# Side-chain substitutions in a minibinder against a DUF222 domain-containing protein

The starting design is a 63-residue minibinder with three helices, set against a DUF222 domain-containing protein from Actinomycetes. All structures and binding outcomes here are computed, and none has been tested experimentally.

Target sequence: MREQDPRVPADVEQYLIELFARAGQLGGSIGGGVGAGGAGALGGGRGGAKGGARGAMRLRTVVEDRGTVAPLTRDEALQKLTSAFPKLIPLPTADAAVRVAIPLGLTGLQQVVVDILVPASSDGQQLPLVRTYCKEGLLSRKPAARIADQVANALQNQ

Starting binder sequence: MTAKEQIKAFLEELKEESPDIEEALNELGKKVDEQPFEDYDPSEVFYIALNTLDEVYGEEELQ

Helix 3 of the binder makes most of the contacts. Its Glu44 pairs with target Arg54 and Arg58, while Tyr47 and Ile48 lie against helices rich in glycine. Further along, Asn51, Asp54 and Glu55 hydrogen-bond to target loops around Gln110 and Gly137. Helix 2 rests on target Leu138 and Leu139, and helix 1 touches Val34 and Leu42.

Each variant is compared with the working design, the best one up to that point.

## 1. Y47M

If Y47M were made, binding would probably be about the same. Binder Tyr47, in helix 3, lies against target Ala23, Gly24 and Gly52. Methionine keeps these contacts and also reaches Phe20 and Leu109, while binder Asn51 loses its packing against Gln110. A flexible nonpolar chain appears to serve as well as the ring. The working design is unchanged.

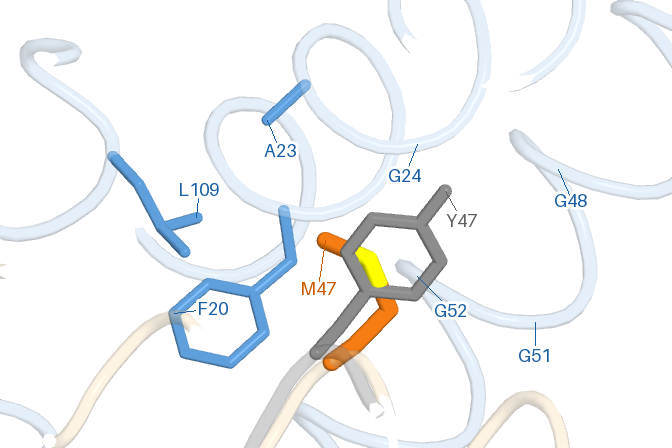
Y47M near target Phe20, Ala23, Gly24, Gly52 and Leu109, with the old side chain gray, the new one orange and target residues blue. Each close-up shows one of several predicted models, with close polar atoms joined by dashes; the text goes by what most predictions agree on, which may be fewer bonds.

## 2. F10W

Under F10W, the interface is predicted to become stronger. Binder Phe10, in helix 1, rests on target Leu42, whereas the larger tryptophan only grazes Ala39. Elsewhere, binder Glu61 gains a hydrogen bond to the backbone of target Gly105. The local contacts do not explain the gain, which may come from a small shift in how the binder sits. F10W enters the working design.

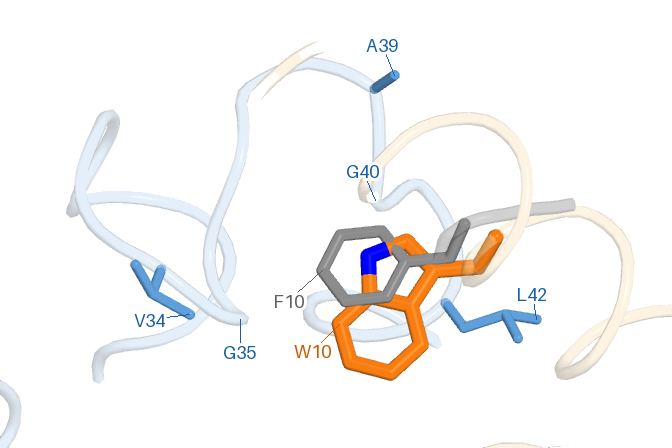
F10W with target Val34, Gly35, Ala39 and Leu42.

## 3. N51Y

The predicted outcome of N51Y is a strongly destabilized complex. Binder Asn51, midway along helix 3, touches target Phe20 and Leu109 and hydrogen-bonds to Gln110 and the Lys135 backbone. The tyrosine variant cannot be placed reliably on the target. In this version of the binder, there may be too little room for a ring among those neighbors. Asn51 stays.

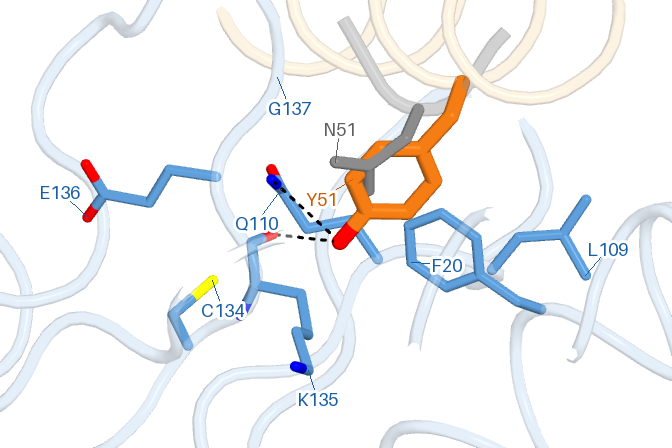
N51Y with target Phe20, Leu109, Gln110 and Lys135.

## 4. D41E

Introduced into the binder, D41E leaves the predicted affinity about level. In the working design, Asp41, in the loop before helix 3, forms a salt bridge with target Arg46. The longer glutamate finds no lasting partner. Binder Asp39 gains a backbone hydrogen bond with target Arg58, and Tyr47 loses its bond to the backbone of target Gly43. These changes may offset one another, and the substitution is not kept.

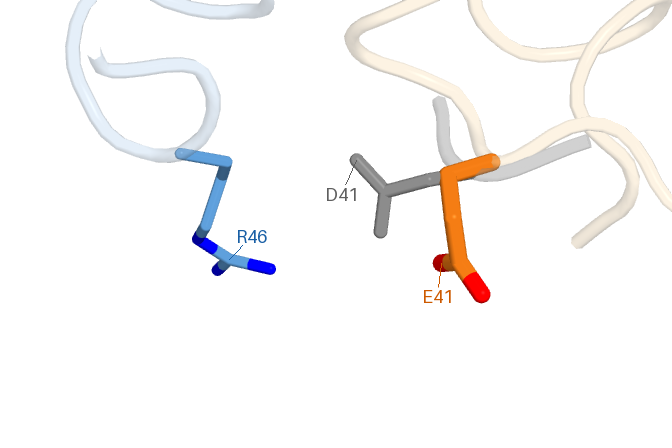
D41E beside target Arg46.

## 5. E44R

With E44R introduced, the predicted affinity falls sharply. Binder Glu44, near the start of helix 3, lies against target Gly51, Arg54 and Gly55 and forms a salt bridge with Arg58. The variant has no dependable binding position. Reversing the charge removes the salt bridge and probably adds repulsion from the target arginines. Glu44 is retained.

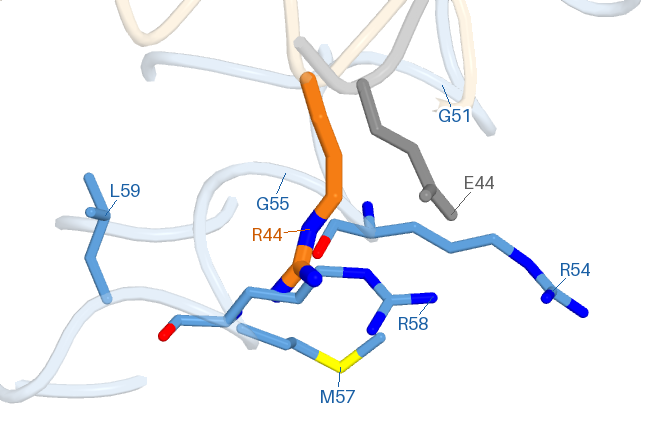
E44R, laid onto the earlier design's pose, with target Gly51, Arg54, Gly55 and Arg58.

## 6. N51H

The model indicates that N51H weakens the interface. Histidine can donate and accept hydrogen bonds, but its ring is bulkier than the asparagine amide and points its polar atoms differently. It may therefore be unable to reproduce the bonds to target Gln110 and Lys135, although the variant's placement is too uncertain to show this. Asn51 remains.

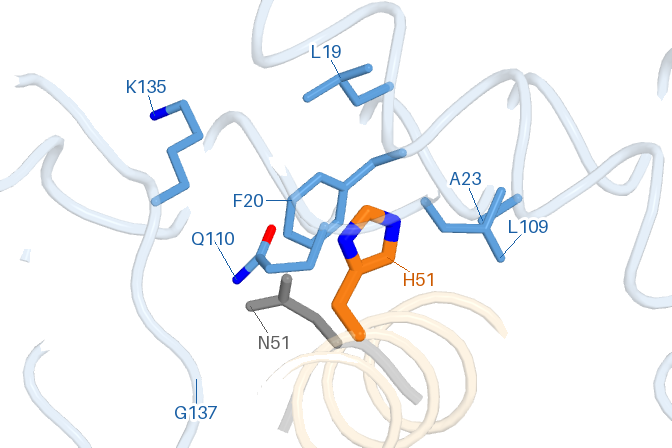
N51H with target Phe20, Leu109, Gln110 and Lys135.

## 7. E55M

If E55M were made, binding would probably be severely compromised. Binder Glu55, in helix 3, contacts target Pro143 and hydrogen-bonds to Gln110 and the backbones of Gly137 and Arg141. With methionine, no trustworthy arrangement of the complex emerges. Methionine has a similar reach but lacks the carboxylate, so it likely leaves these polar groups without a partner. Glu55 is kept.

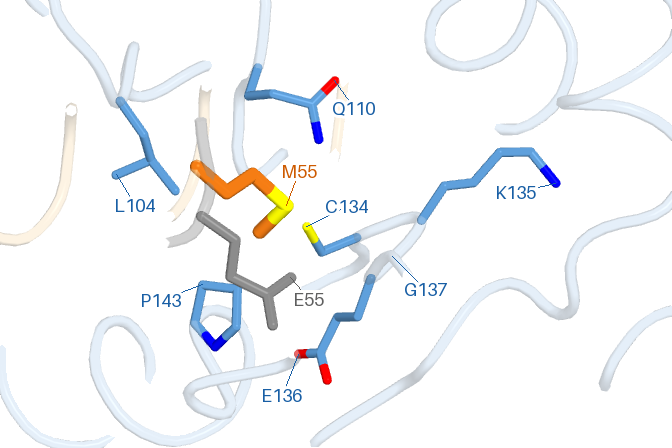
E55M with target Gln110, Gly137 and Pro143.

## 8. K31R

Under K31R, the interface is expected to be neither stronger nor weaker. Binder Lys31, in helix 2, lies across target Leu138 and Leu139. Arginine keeps the positive charge and exchanges this packing for a hydrogen bond to the Leu138 backbone. The trade appears roughly even, and Lys31 stays.

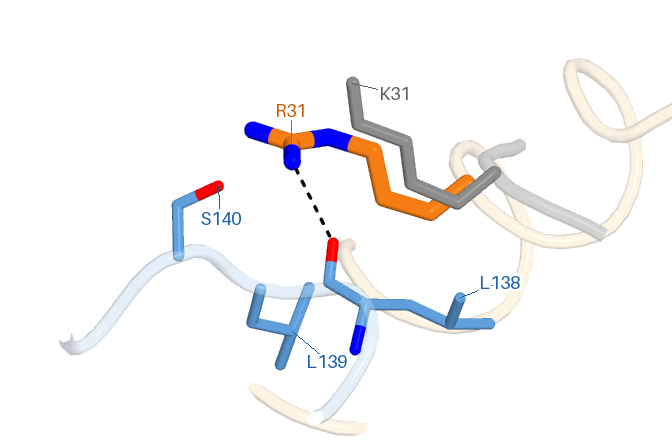
K31R with target Leu138, Leu139 and Ser140.

## 9. D41Q

D41Q is predicted to leave the complex about as stable as before. Like glutamate at this loop position, neutral glutamine gives up the salt bridge to target Arg46 and holds no other contact. Binder Asp39 again gains its backbone bond with target Arg58, and Tyr47 loses its bond to Gly43. The matching results suggest that a negative charge here is dispensable. The working design keeps Asp41.

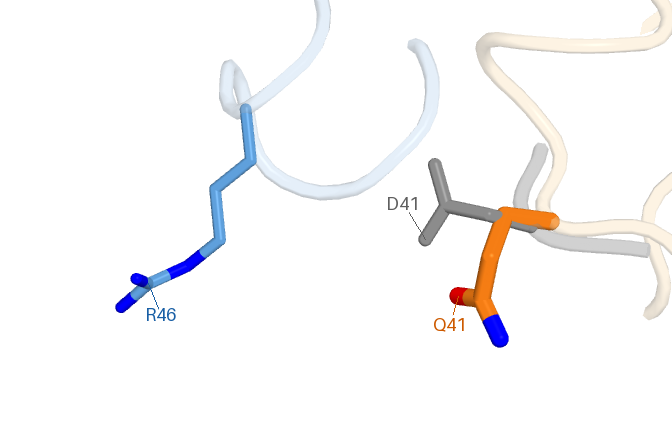
D41Q beside target Arg46.

## 10. E44A

Introduced into the binder, E44A lowers the predicted affinity. Alanine cannot form the salt bridge with target Arg58 and offers little surface to Gly51, Arg54 and Gly55. The variant's position on the target is uncertain. Since alanine adds no positive charge, the result suggests that glutamate contributes in its own right, with repulsion adding to the larger penalty for arginine. Glu44 stays.

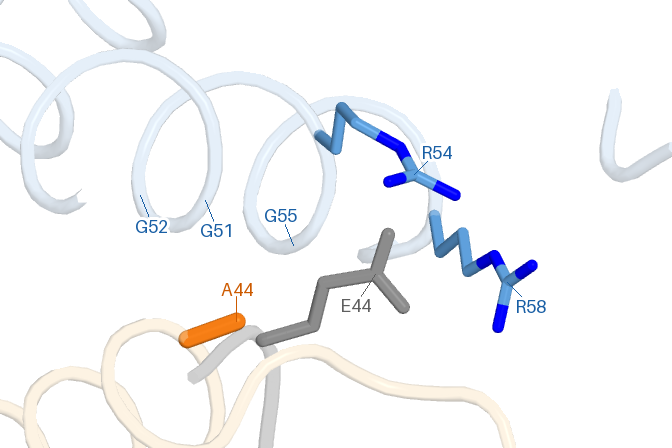
E44A with target Gly51, Arg54, Gly55 and Arg58.

## 11. Y47E

With Y47E introduced, the computed affinity drops. In the working design, binder Tyr47 covers target Ala23, Gly24, Gly43 and Gly52 and hydrogen-bonds to the Gly43 backbone. The glutamate variant yields no reliable model of the complex. Burying a carboxylate against this largely nonpolar surface is probably costly, which fits the tolerance for methionine. The substitution is discarded.

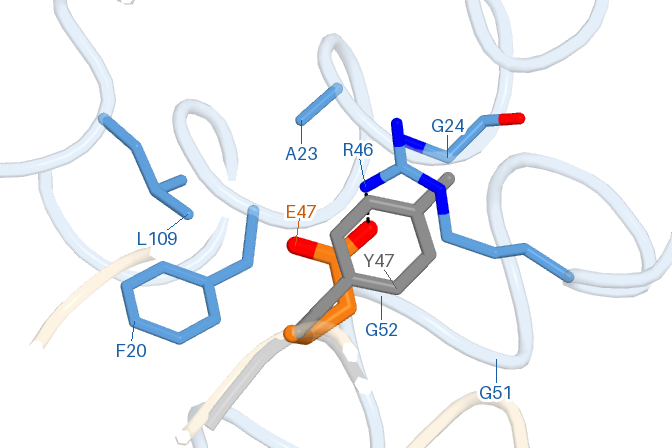
Y47E with target Phe20, Ala23, Gly24 and Gly52.

## 12. Y47V

The model indicates that Y47V strengthens the interface. Valine gives up tyrosine's contacts with target Gly24 and Gly43, keeps Ala23 and Gly52, and adds Phe20. Nearby, binder Asp41 gains a salt bridge with target Arg54, Ser43 meets Gly51, and Phe46 moves from Gly43 to Gly27. Binder Gln6 and Lys31 lose contact with target Leu42 and Leu139, respectively.

Glycine-rich helices allow close approach, so a compact nonpolar side chain may let helix 3 settle better than tyrosine or methionine does. Y47V joins F10W in the working design.

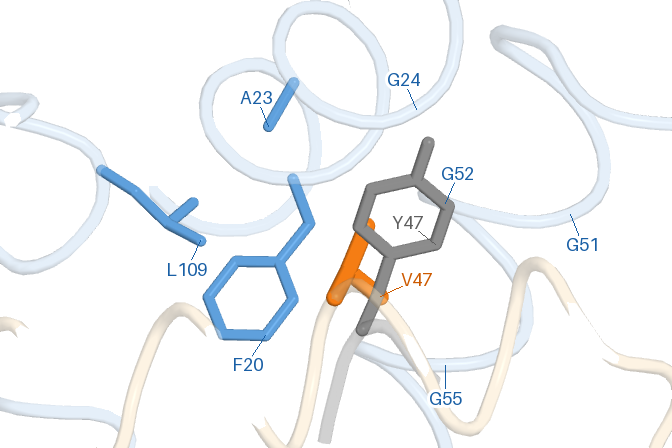
Y47V with target Phe20, Ala23, Gly24 and Gly52.

## 13. N51Y

If N51Y were made alongside F10W and Y47V, binding would probably be compromised. Binder Asn51 still bonds to target Gln110 and the Lys135 backbone, and the tyrosine variant again lacks a well-defined position. The smaller residue at position 47, one helical turn away, does not seem sufficient to accommodate the ring. Asn51 is retained.

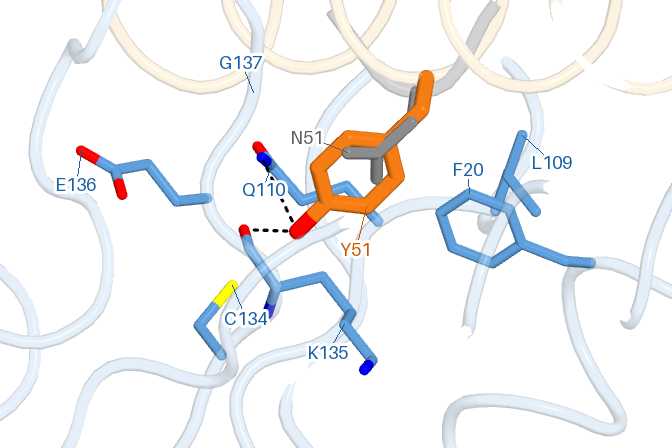
N51Y with target Phe20, Leu109, Gln110 and Gly137.

## 14. L28R

Under L28R, the interface is predicted to become much weaker. Binder Leu28, in helix 2, makes a nonpolar contact with target Leu138. The arginine variant cannot be positioned with confidence. A long, charged side chain probably suits this leucine poorly and may also disturb the packing between the binder's own helices. The substitution is not carried forward.

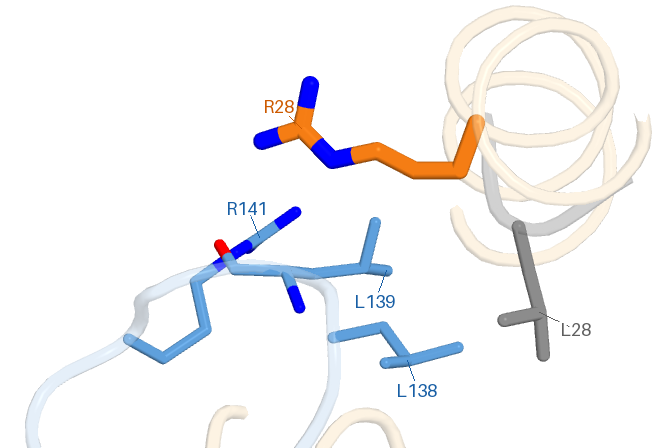
L28R, laid onto the earlier design's pose, with target Leu138, Leu139 and Arg141.

## 15. L28V

The predicted outcome of L28V is a much more stable complex. The shorter valine loses the contact with target Leu138 and makes no persistent new one. Elsewhere, binder Lys31 regains target Leu139, Asp54 meets Leu104, and Glu55 meets Gly137. Binder Ile48, Thr52 and Leu62 lose contacts with target Gly55, Gly137 and Arg146, respectively.

These exchanges do not clearly explain so large a gain. A smaller side chain that remains nonpolar may let helices 2 and 3 fit better around the target loop. L28V joins F10W and Y47V in the working design.

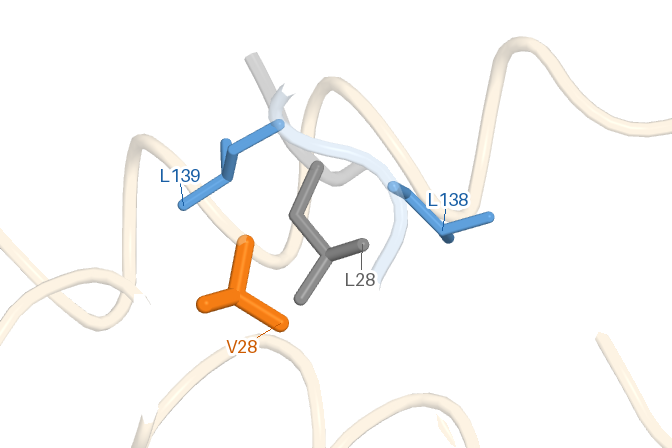
L28V with target Leu138 and Leu139.

## 16. N51Y

Introduced into the binder that now carries L28V, N51Y roughly conserves the predicted affinity. Tyrosine keeps asparagine's contact with target Phe20 and its hydrogen bonds to Gln110 and the Lys135 backbone, and adds packing against Leu109, Lys135 and Gly137. Binder Trp10 and Phe46 gain target Val34, and Ser43 gains Leu42. Against this, binder Glu27 loses target Leu139, and Thr52 loses both its packing and its hydrogen bond with Leu138.

Only L28V separates this variant from the previous N51Y variant, so tolerance for the ring appears to depend on the surrounding fit. With no net gain, Asn51 stays.

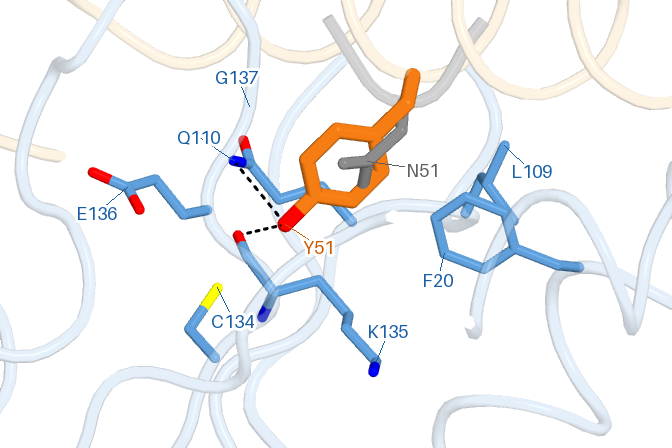
N51Y with target Phe20, Gln110, Lys135 and Gly137.

## 17. E13I

With E13I introduced, the predicted affinity falls steeply. Binder Glu13, in helix 1, touches target Gly35, while isoleucine makes no stable contact. In helix 3, Ser43 and Ile48 gain target Gly48 and Gly55, but Asp54 loses Leu104, and Glu55 loses both Gly137 and its hydrogen bond to the Leu139 backbone. The small local change does not account for the drop, which may reflect a shift that loosens these distant anchors. Glu13 is kept.

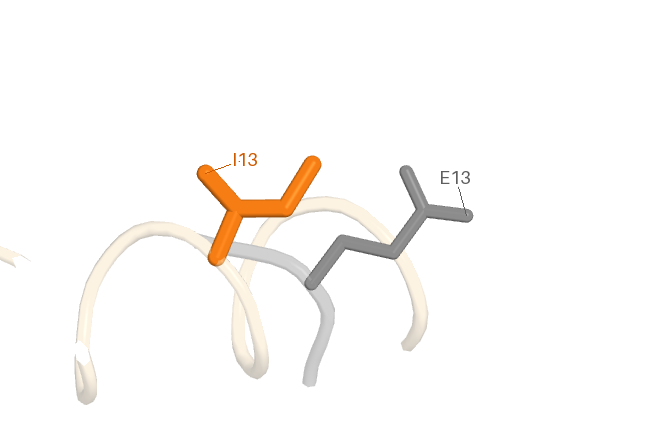
E13I, with the old binder laid onto the new pose and no target residue close enough to be drawn.

## The final design and what the target favors

The best design carries F10W, L28V and Y47V. Its interface is modelled with confidence, and it is predicted to bind far better than the starting design.

Final binder sequence: MTAKEQIKAWLEELKEESPDIEEALNEVGKKVDEQPFEDYDPSEVFVIALNTLDEVYGEEELQ

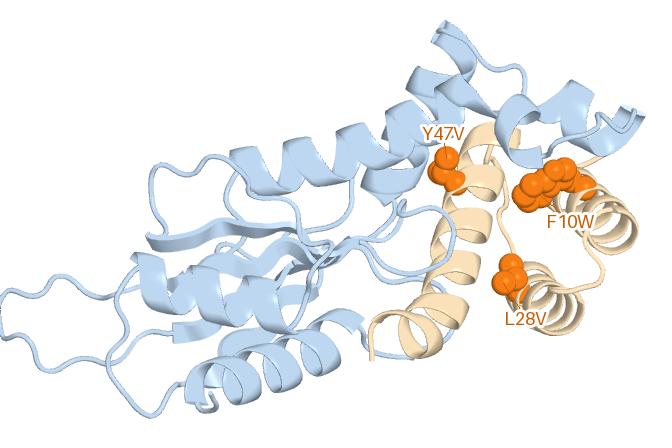
The whole final complex, with the target pale blue, the binder pale orange and the side chains that differ from the start as orange spheres.

The predictions favor an interface carried by polar anchors on binder helix 3. Position 44 calls for an acidic side chain facing target Arg54 and Arg58. Position 55 suits glutamate, which bonds to target Gln110 and the backbone from Gly137 to Arg141. Asparagine is the dependable choice at position 51, bridging target Gln110 and Lys135. Binder Asp54 also bonds extensively to the target loop from Leu106 to Gln110, although it was never varied.

At binder position 47, facing target Phe20, Ala23 and Gly52, and at position 28, near Leu138, the predictions favor compact nonpolar valine. In helix 1 they prefer tryptophan at position 10 and glutamate at position 13, for reasons that direct contacts leave unclear. Positions 31 and 41 tolerate the polar alternatives tried.

The predictions argue against removing or reversing the charge at position 44, introducing charge at 28 or 47, and replacing Glu13 or Glu55 with a nonpolar residue. A ring at position 51 is at best neutral, and only in the design that also carries Val28.